Client: The target is a peptidylprolyl isomerase from a candidate division KSB1 bacterium, and the binder is an antibody Fv.

Target: MKPEADHIEVQHILIGFYGSLPGQSLNRPQSEAEALAKQVFEQAQQGADFDALVRQYSNDAYPGRYKLANAGVATTEGEYDRRMMVTGFGDVAFQLEVGEIGMAAYDPEKSKYGWHIIKRLQ

Starting binder: VH: DVQLVESGGGLVQPGGSRKLSCAASGFTFSNSQMHWVRQAPEKGLEWVAYINADGDKTYYADTVKGRFTISRDNPKNTLFLQMTSLRSEDTAMYYCARSHPPFPGLSGFMDVWGAGTTVTVSS VL: DIQLTQSPASLAVSLGQRVTISCRASESVEFHGFNFMQWYQQKPGQPPKLLIYAADFLESGVPARFSGSGSGTDFSLNIHPVEEDDIAMYFCQQDLIIPLTFGGGTKLEIK

Here is the predicted structure of the unmutated complex.
Amino acid sequence: MKPEADHIEVQHILIGFYGSLPGQSLNRPQSEAEALAKQVFEQAQQGADFDALVRQYSNDAYPGRYKLANAGVATTEGEYDRRMMVTGFGDVAFQLEVGEIGMAAYDPEKSKYGWHIIKRLQ
Amino acid sequence: DVQLVESGGGLVQPGGSRKLSCAASGFTFSNSQMHWVRQAPEKGLEWVAYINADGDKTYYADTVKGRFTISRDNPKNTLFLQMTSLRSEDTAMYYCARSHPPFPGLSGFMDVWGAGTTVTVSS
Amino acid sequence: DIQLTQSPASLAVSLGQRVTISCRASESVEFHGFNFMQWYQQKPGQPPKLLIYAADFLESGVPARFSGSGSGTDFSLNIHPVEEDDIAMYFCQQDLIIPLTFGGGTKLEIK
């Protein structure tokens, strides 16, 4: 594993499914969410405008940008503790290089809301 | 410094109208979700309205729906609350507040608040 | 709508004591193991200030003598030791379901 930064900033696309998100009426089943997430991830890796993909596909609120402090690091203004995010999100996000895009796949324990396509901004 | 400054309050008669402004500075306003929250004298807090970063999604408390309109001018870093058909029960301190939406969805906690502007609806 | 009921409505304590303020939600505010509950402090003449988000995460710059706990429908704000600077109203707030709602508030005084 690469050494993790103390502070990062990321943007993500959340692809959810029926029953995975609070307060949202998503109709797509889990298998369709998986297929969509892989499709959007491929577009992002091929250089598509990530911010535009967030607007088009994300089930999280736009812009989906988060400043994160790593575990055991004091937060500064506007930052969330890494533990505020699902475990799968943090495990991917803190291993990305600046500009790199990764995916935290749905997992019933580690990534309960669905698929997160994550771009490290800083 | 991150700052929100409300203006436009004052005395208004029942049935009247008033437009509140909230000037934002020290952060990227166009990336933030915004709220209006009010507090009647010696009372608790009541959420009034929400607007997303792009301004194309809004929600209102039932007590103000159809009378109040939240809007934003992102180039000018300004949030607005247009109030019409004002009633005595609308008398309150009105705060604007920034939220960082935790994923997933709309949910968000309000991490920056303005000092508020008072609207008094009285005959 | 999710109604939040705080108790007590007011209290007065001596400096250095422990204070526990309760917030009960009419419906669970927990989703996938995450609690959509905040605590705010409002000092006289000031706007609210965020203390605790997601039930037990301390906002940046908030003293460690503040802590949050609970899950589902029952939540608590704990202050230990109480200091004079803590004279304020305290509000809980849920953000799981629109409309966003606040508790009725708890007034803390030093006797």

What is the site like?

Consultant: Mostly loops, around a pocket lined by H12, Y66, M85 and H116. Numbering is sequential along each chain; binder residues are marked heavy or light, and all others are the target's. Every structure and binding effect here is a computational prediction, not a measurement.

Client: Light H32 hydrogen-bonds to the S20 backbone and touches K112 and Y113. Is light H32F likely to harm binding?

Consultant: Yes, likely very harmful. Phenylalanine keeps those neighbours and bonds to K112 through its backbone, but loses the S20 bond. This spot may prefer a polar side chain.

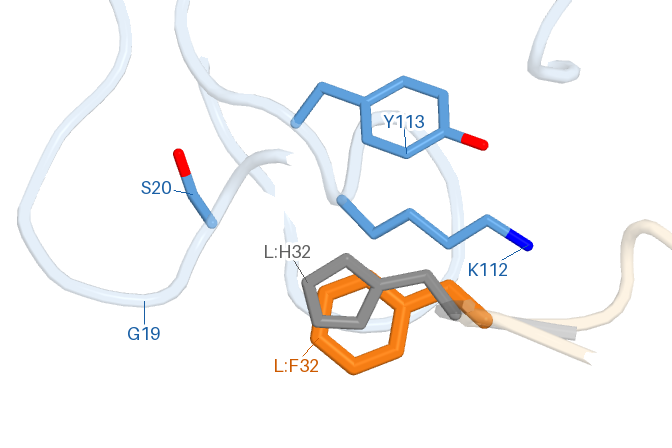
Light H32F, old side chain gray and new orange, with target S20, K112 and Y113 in blue. Throughout, dashed lines are the polar contacts of just the one model drawn; only those that persist from model to model count as bonds in the text.

Client: Light F34 rests against M84. Does light F34M improve binding?

Consultant: No, predicted binding stays about the same. Methionine also reaches M84, so an aromatic ring seems unnecessary.

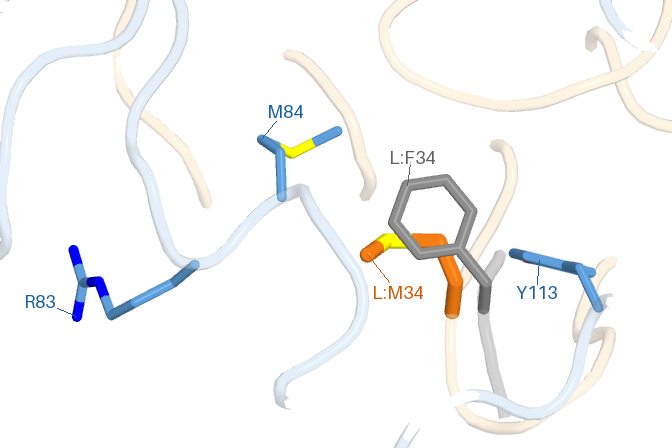
Light F34M with target R83, M84 and Y113.

Client: Heavy F109 leans on Y80. Is heavy F109Y expected to increase affinity?

Consultant: No change is expected. Tyrosine only grazes Y80, and its hydroxyl finds no apparent partner.

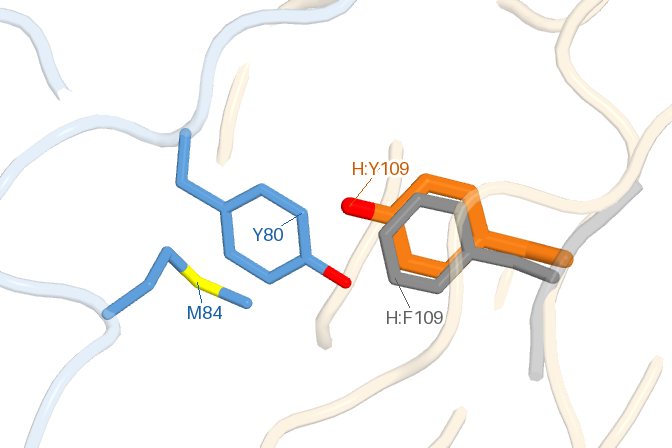
Heavy F109Y with target Y80 and M84.

Client: Heavy N31 touches P63, and light H32 bonds to S20. Is heavy N31D with light H32K predicted to strengthen or weaken binding?

Consultant: Predicted to strengthen it, making this candidate the running best. Heavy D31 keeps P63 and adds a salt bridge to R65. Light K32 makes the same contacts phenylalanine did, but is polar. The charge pair plausibly helps, though neither mutation is isolated.

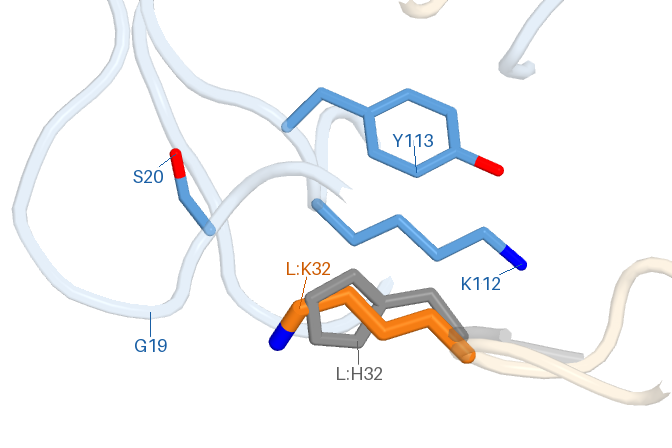
Light H32K with target S20, K112 and Y113.

Client: Light G33 skims K112, while light F57 covers D81, R83 and M84. Are light G33L and light F57T together likely to be harmful?

Consultant: Yes, likely severely. Leucine still only skims K112, and threonine retains just M84. Losing the ring's coverage may explain it, although replacing glycine could also strain its loop.

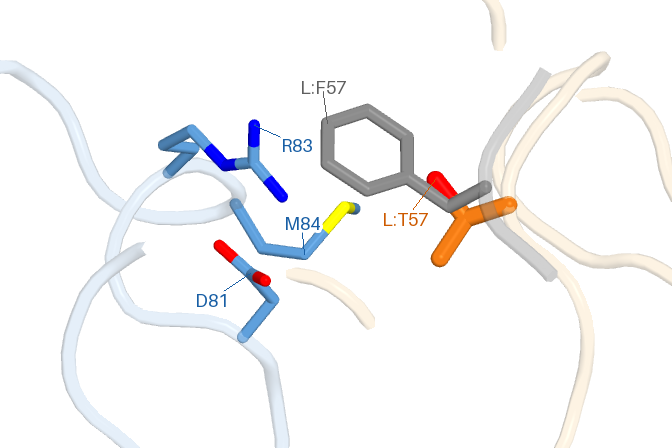
Light F57T with target D81, R83 and M84.

Client: Heavy A53 hardly reaches Y62 and P63. Does heavy A53Y bind better?

Consultant: Yes, predicted binding goes up, and the mutation is kept. Tyrosine settles against Y62, apparently outweighing lost salt bridges from heavy D54 to R55 and heavy R98 to E77.

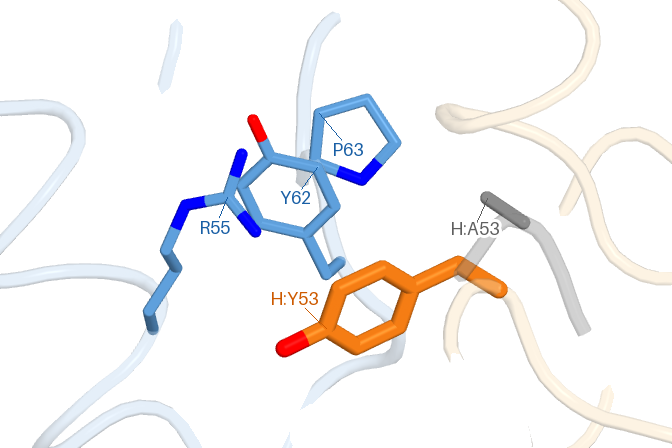
Heavy A53Y with target R55, Y62 and P63.

Client: Heavy P104 and light F31 both contact L21, P22 and Y113, the latter also S20. Is heavy P104E with light F31I expected to increase affinity?

Consultant: No, a large decrease is expected. The complex cannot be placed reliably, so the new contacts are unknown. A charge on this hydrophobic patch, or the loss of either ring, could be responsible.

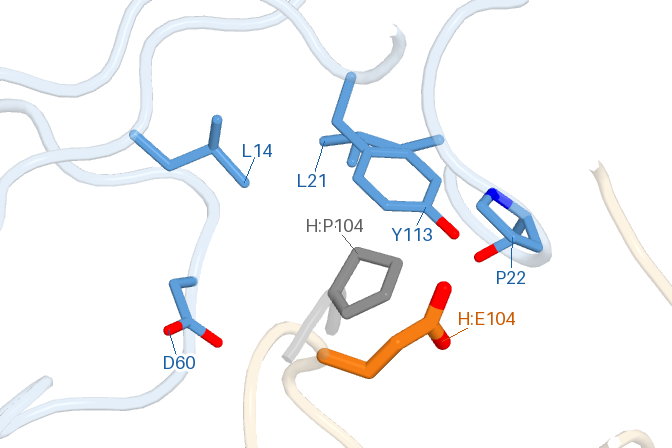
Heavy P104E with target L21, P22, D60 and Y113.

Client: Heavy G105 brushes Q24, N59, D60 and A61; light F34 meets M84. Would heavy G105L with light F34W strengthen or weaken binding?

Consultant: The pair is predicted to weaken it greatly. Leucine reaches P22 and tryptophan keeps M84, while light S60 loses T76. Added bulk may shift the fit, but the contacts don't clearly explain such a drop.

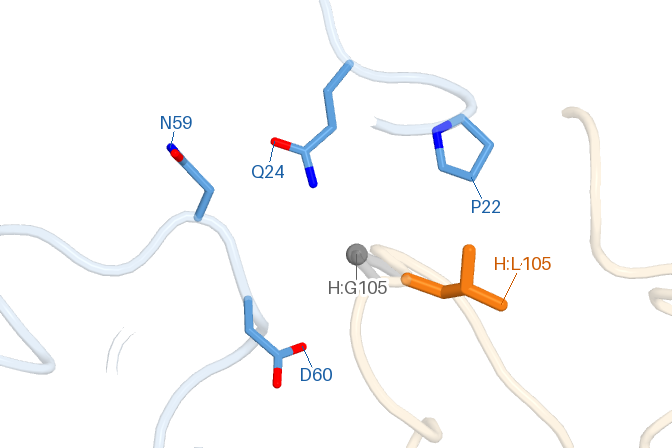
Heavy G105L with target P22, Q24, N59 and D60.

Client: Light F31 lies against S20, L21, P22 and Y113, and light F34 against M84. Is light F31Y with light F34L likely to hurt?

Consultant: Yes, likely harmful. Those contacts survive, and tyrosine even adds a hydrogen bond to the G19 backbone, leaving the decline unexplained.

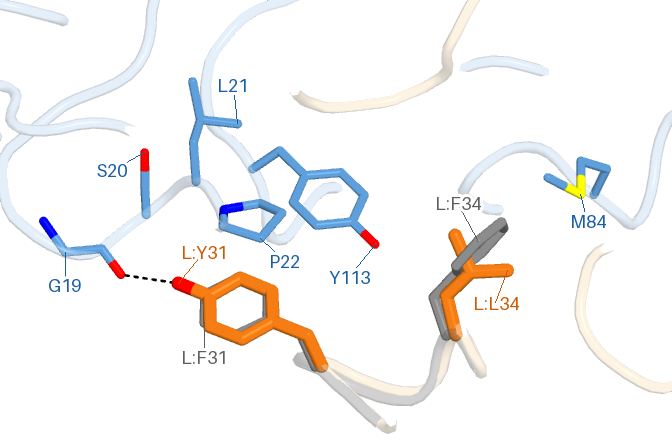
Light F31Y and light F34L with target G19, P22, M84 and Y113.

Client: Heavy H100 touches and hydrogen-bonds to Y80. Does heavy H100R improve binding?

Consultant: Yes, modelled binding rises, giving a new running best. Arginine lies along G78 as well as Y80, so its longer reach probably suits this loop.

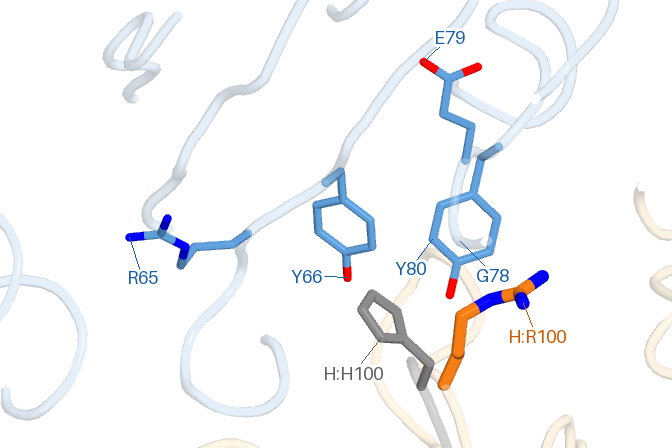
Heavy H100R with target G78, E79 and Y80.

Client: Heavy S99 has no lasting target contact, and heavy G105 just brushes D60. Should heavy S99G with heavy G105S increase affinity?

Consultant: No change is expected. Neither position gains a contact, and these small residues seem tolerated.

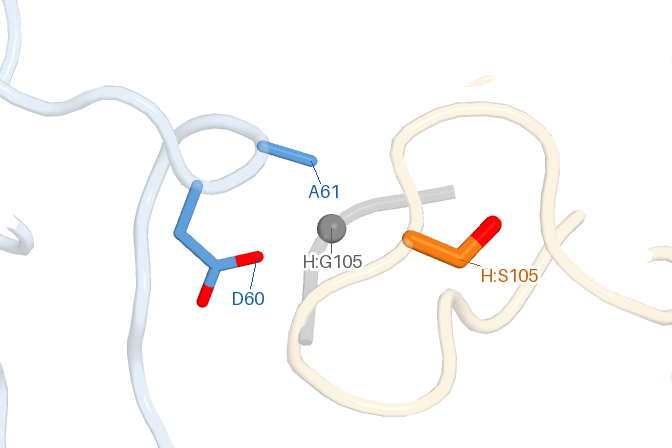
Heavy G105S with target D60 and A61.

Client: Heavy Y53 meets Y62, while heavy F103 nestles among H12, Y66, M85, V86, F89 and H116. Does heavy Y53N with heavy F103A strengthen or weaken binding?

Consultant: It is predicted to weaken it. Asparagine still meets Y62, but alanine merely grazes D60 and Y66. Emptying the pocket is a plausible cause, though both mutations may contribute.

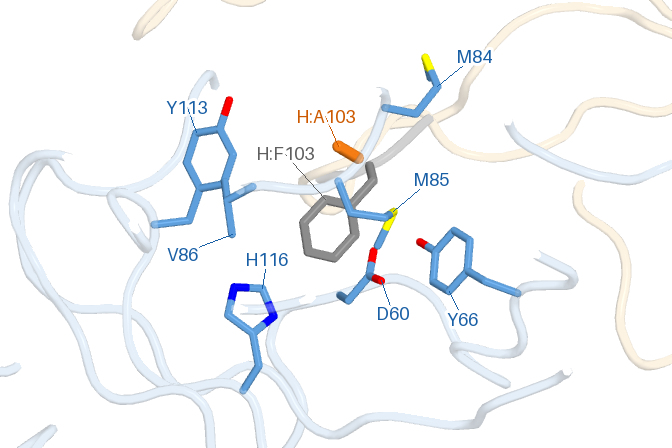
Heavy F103A with target D60, Y66, M85 and H116.

Client: Heavy P102 scarcely contacts D60 and Y66; light F57 covers D81, R83 and M84. Is heavy P102M with light F57W likely to be harmful?

Consultant: No, likely beneficial, and both join the running best. Methionine fits against Y66, Y80, M84 and M85, while tryptophan presents a larger ring to the same partners as before. Either could improve packing.

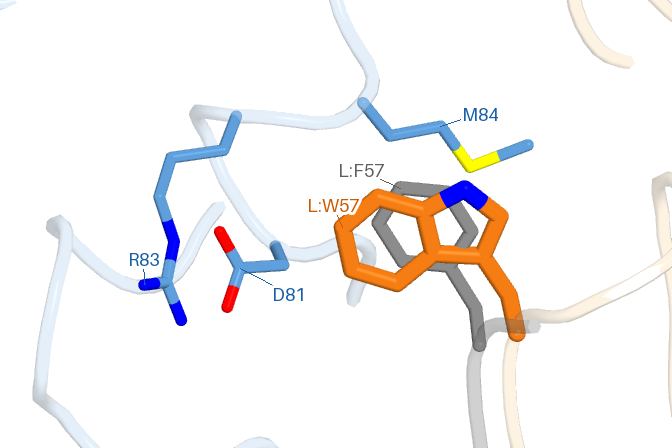
Light F57W with target D81, R83 and M84.

Client: Light S60 hydrogen-bonds to the E77 backbone. Does light S60T bind better?

Consultant: No, computed binding is about level. Threonine bonds to T75 and the T76 backbone and touches E77, perhaps trading comparable interactions.

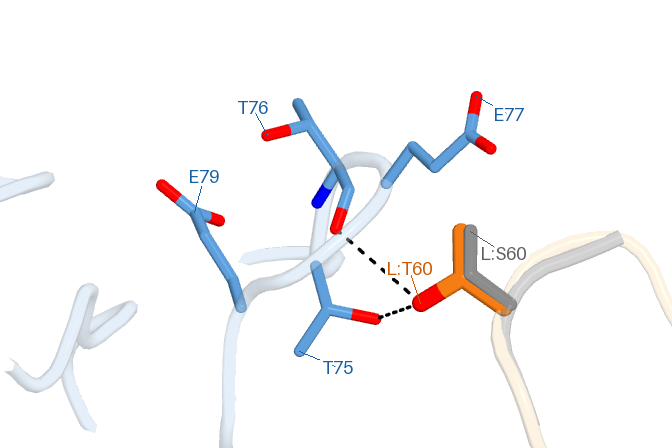
Light S60T with target T75, T76 and E77.

Client: Heavy P104 sits against P22 and Y113. Is heavy P104G expected to increase affinity?

Consultant: No, a decrease is expected. Glycine makes only glancing contacts, and heavy R100, heavy M102 and heavy F103 lose interactions too. Proline probably both fills space and braces the loop.

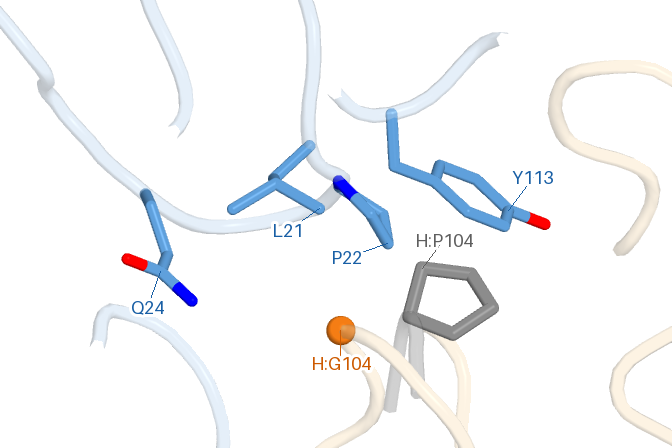
Heavy P104G with target L21, P22, Q24 and Y113.

Client: Heavy M102 contacts Y66, Y80, M84 and M85. Is heavy M102K predicted to strengthen or weaken binding?

Consultant: Neither; predicted binding stays about the same. Lysine gives up that packing and bonds to Y66 through its backbone. Methionine's contacts therefore look dispensable, and the earlier gain may owe more to light W57 or to removing proline.

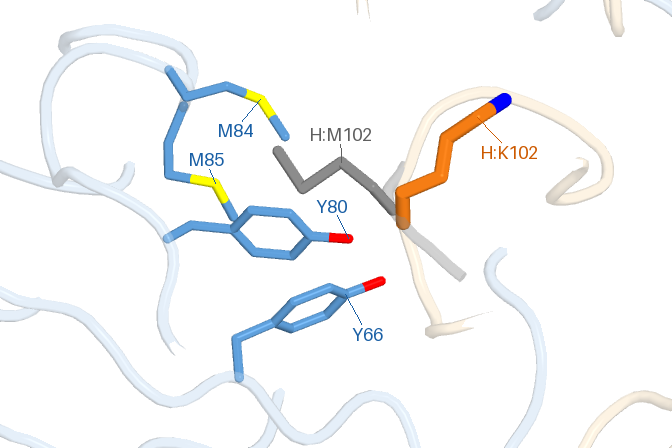
Heavy M102K with target Y66, Y80, M84 and M85.

Client: Which candidate is best overall?

Consultant: The one carrying heavy N31D, A53Y, H100R and P102M, with light H32K and F57W. It is predicted to bind far better than the start, with a confidently modelled interface.

Its sequence: VH: DVQLVESGGGLVQPGGSRKLSCAASGFTFSDSQMHWVRQAPEKGLEWVAYINYDGDKTYYADTVKGRFTISRDNPKNTLFLQMTSLRSEDTAMYYCARSRPMFPGLSGFMDVWGAGTTVTVSS VL: DIQLTQSPASLAVSLGQRVTISCRASESVEFKGFNFMQWYQQKPGQPPKLLIYAADWLESGVPARFSGSGSGTDFSLNIHPVEEDDIAMYFCQQDLIIPLTFGGGTKLEIK

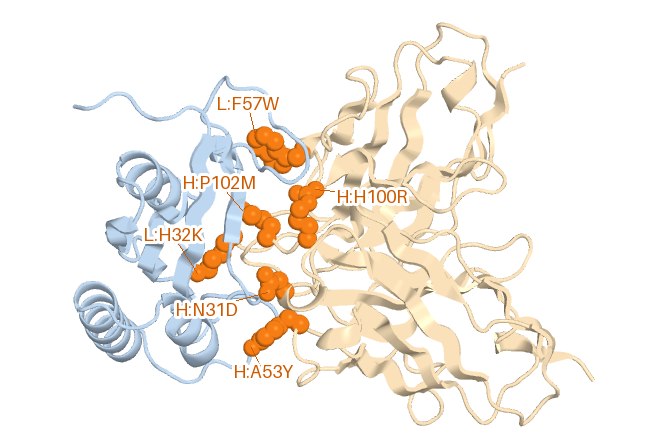
The final complex, target pale blue and binder pale orange, with side chains that differ from the start as orange spheres.

Client: What does this target want from a binder?

Consultant: The predictions favor a hydrophobic centre: heavy F103 in the pocket, with heavy P104 and light F31 against P22 and Y113. Around it, they favor aromatic rings at heavy 53 beside Y62 and at light 57 over D81, R83 and M84, plus arginine at heavy 100 along Y80. An acid at heavy 31 facing R65 and lysine at light 32 are supported as a pair. Heavy 102 accepts methionine or lysine, and light 60 serine or threonine.

They argue against phenylalanine at light 32 and glycine at heavy 104. Less directly, from paired mutations, they discourage charge at heavy 104, bulk at heavy 105, replacing light F31, and shrinking heavy 103 or light 57.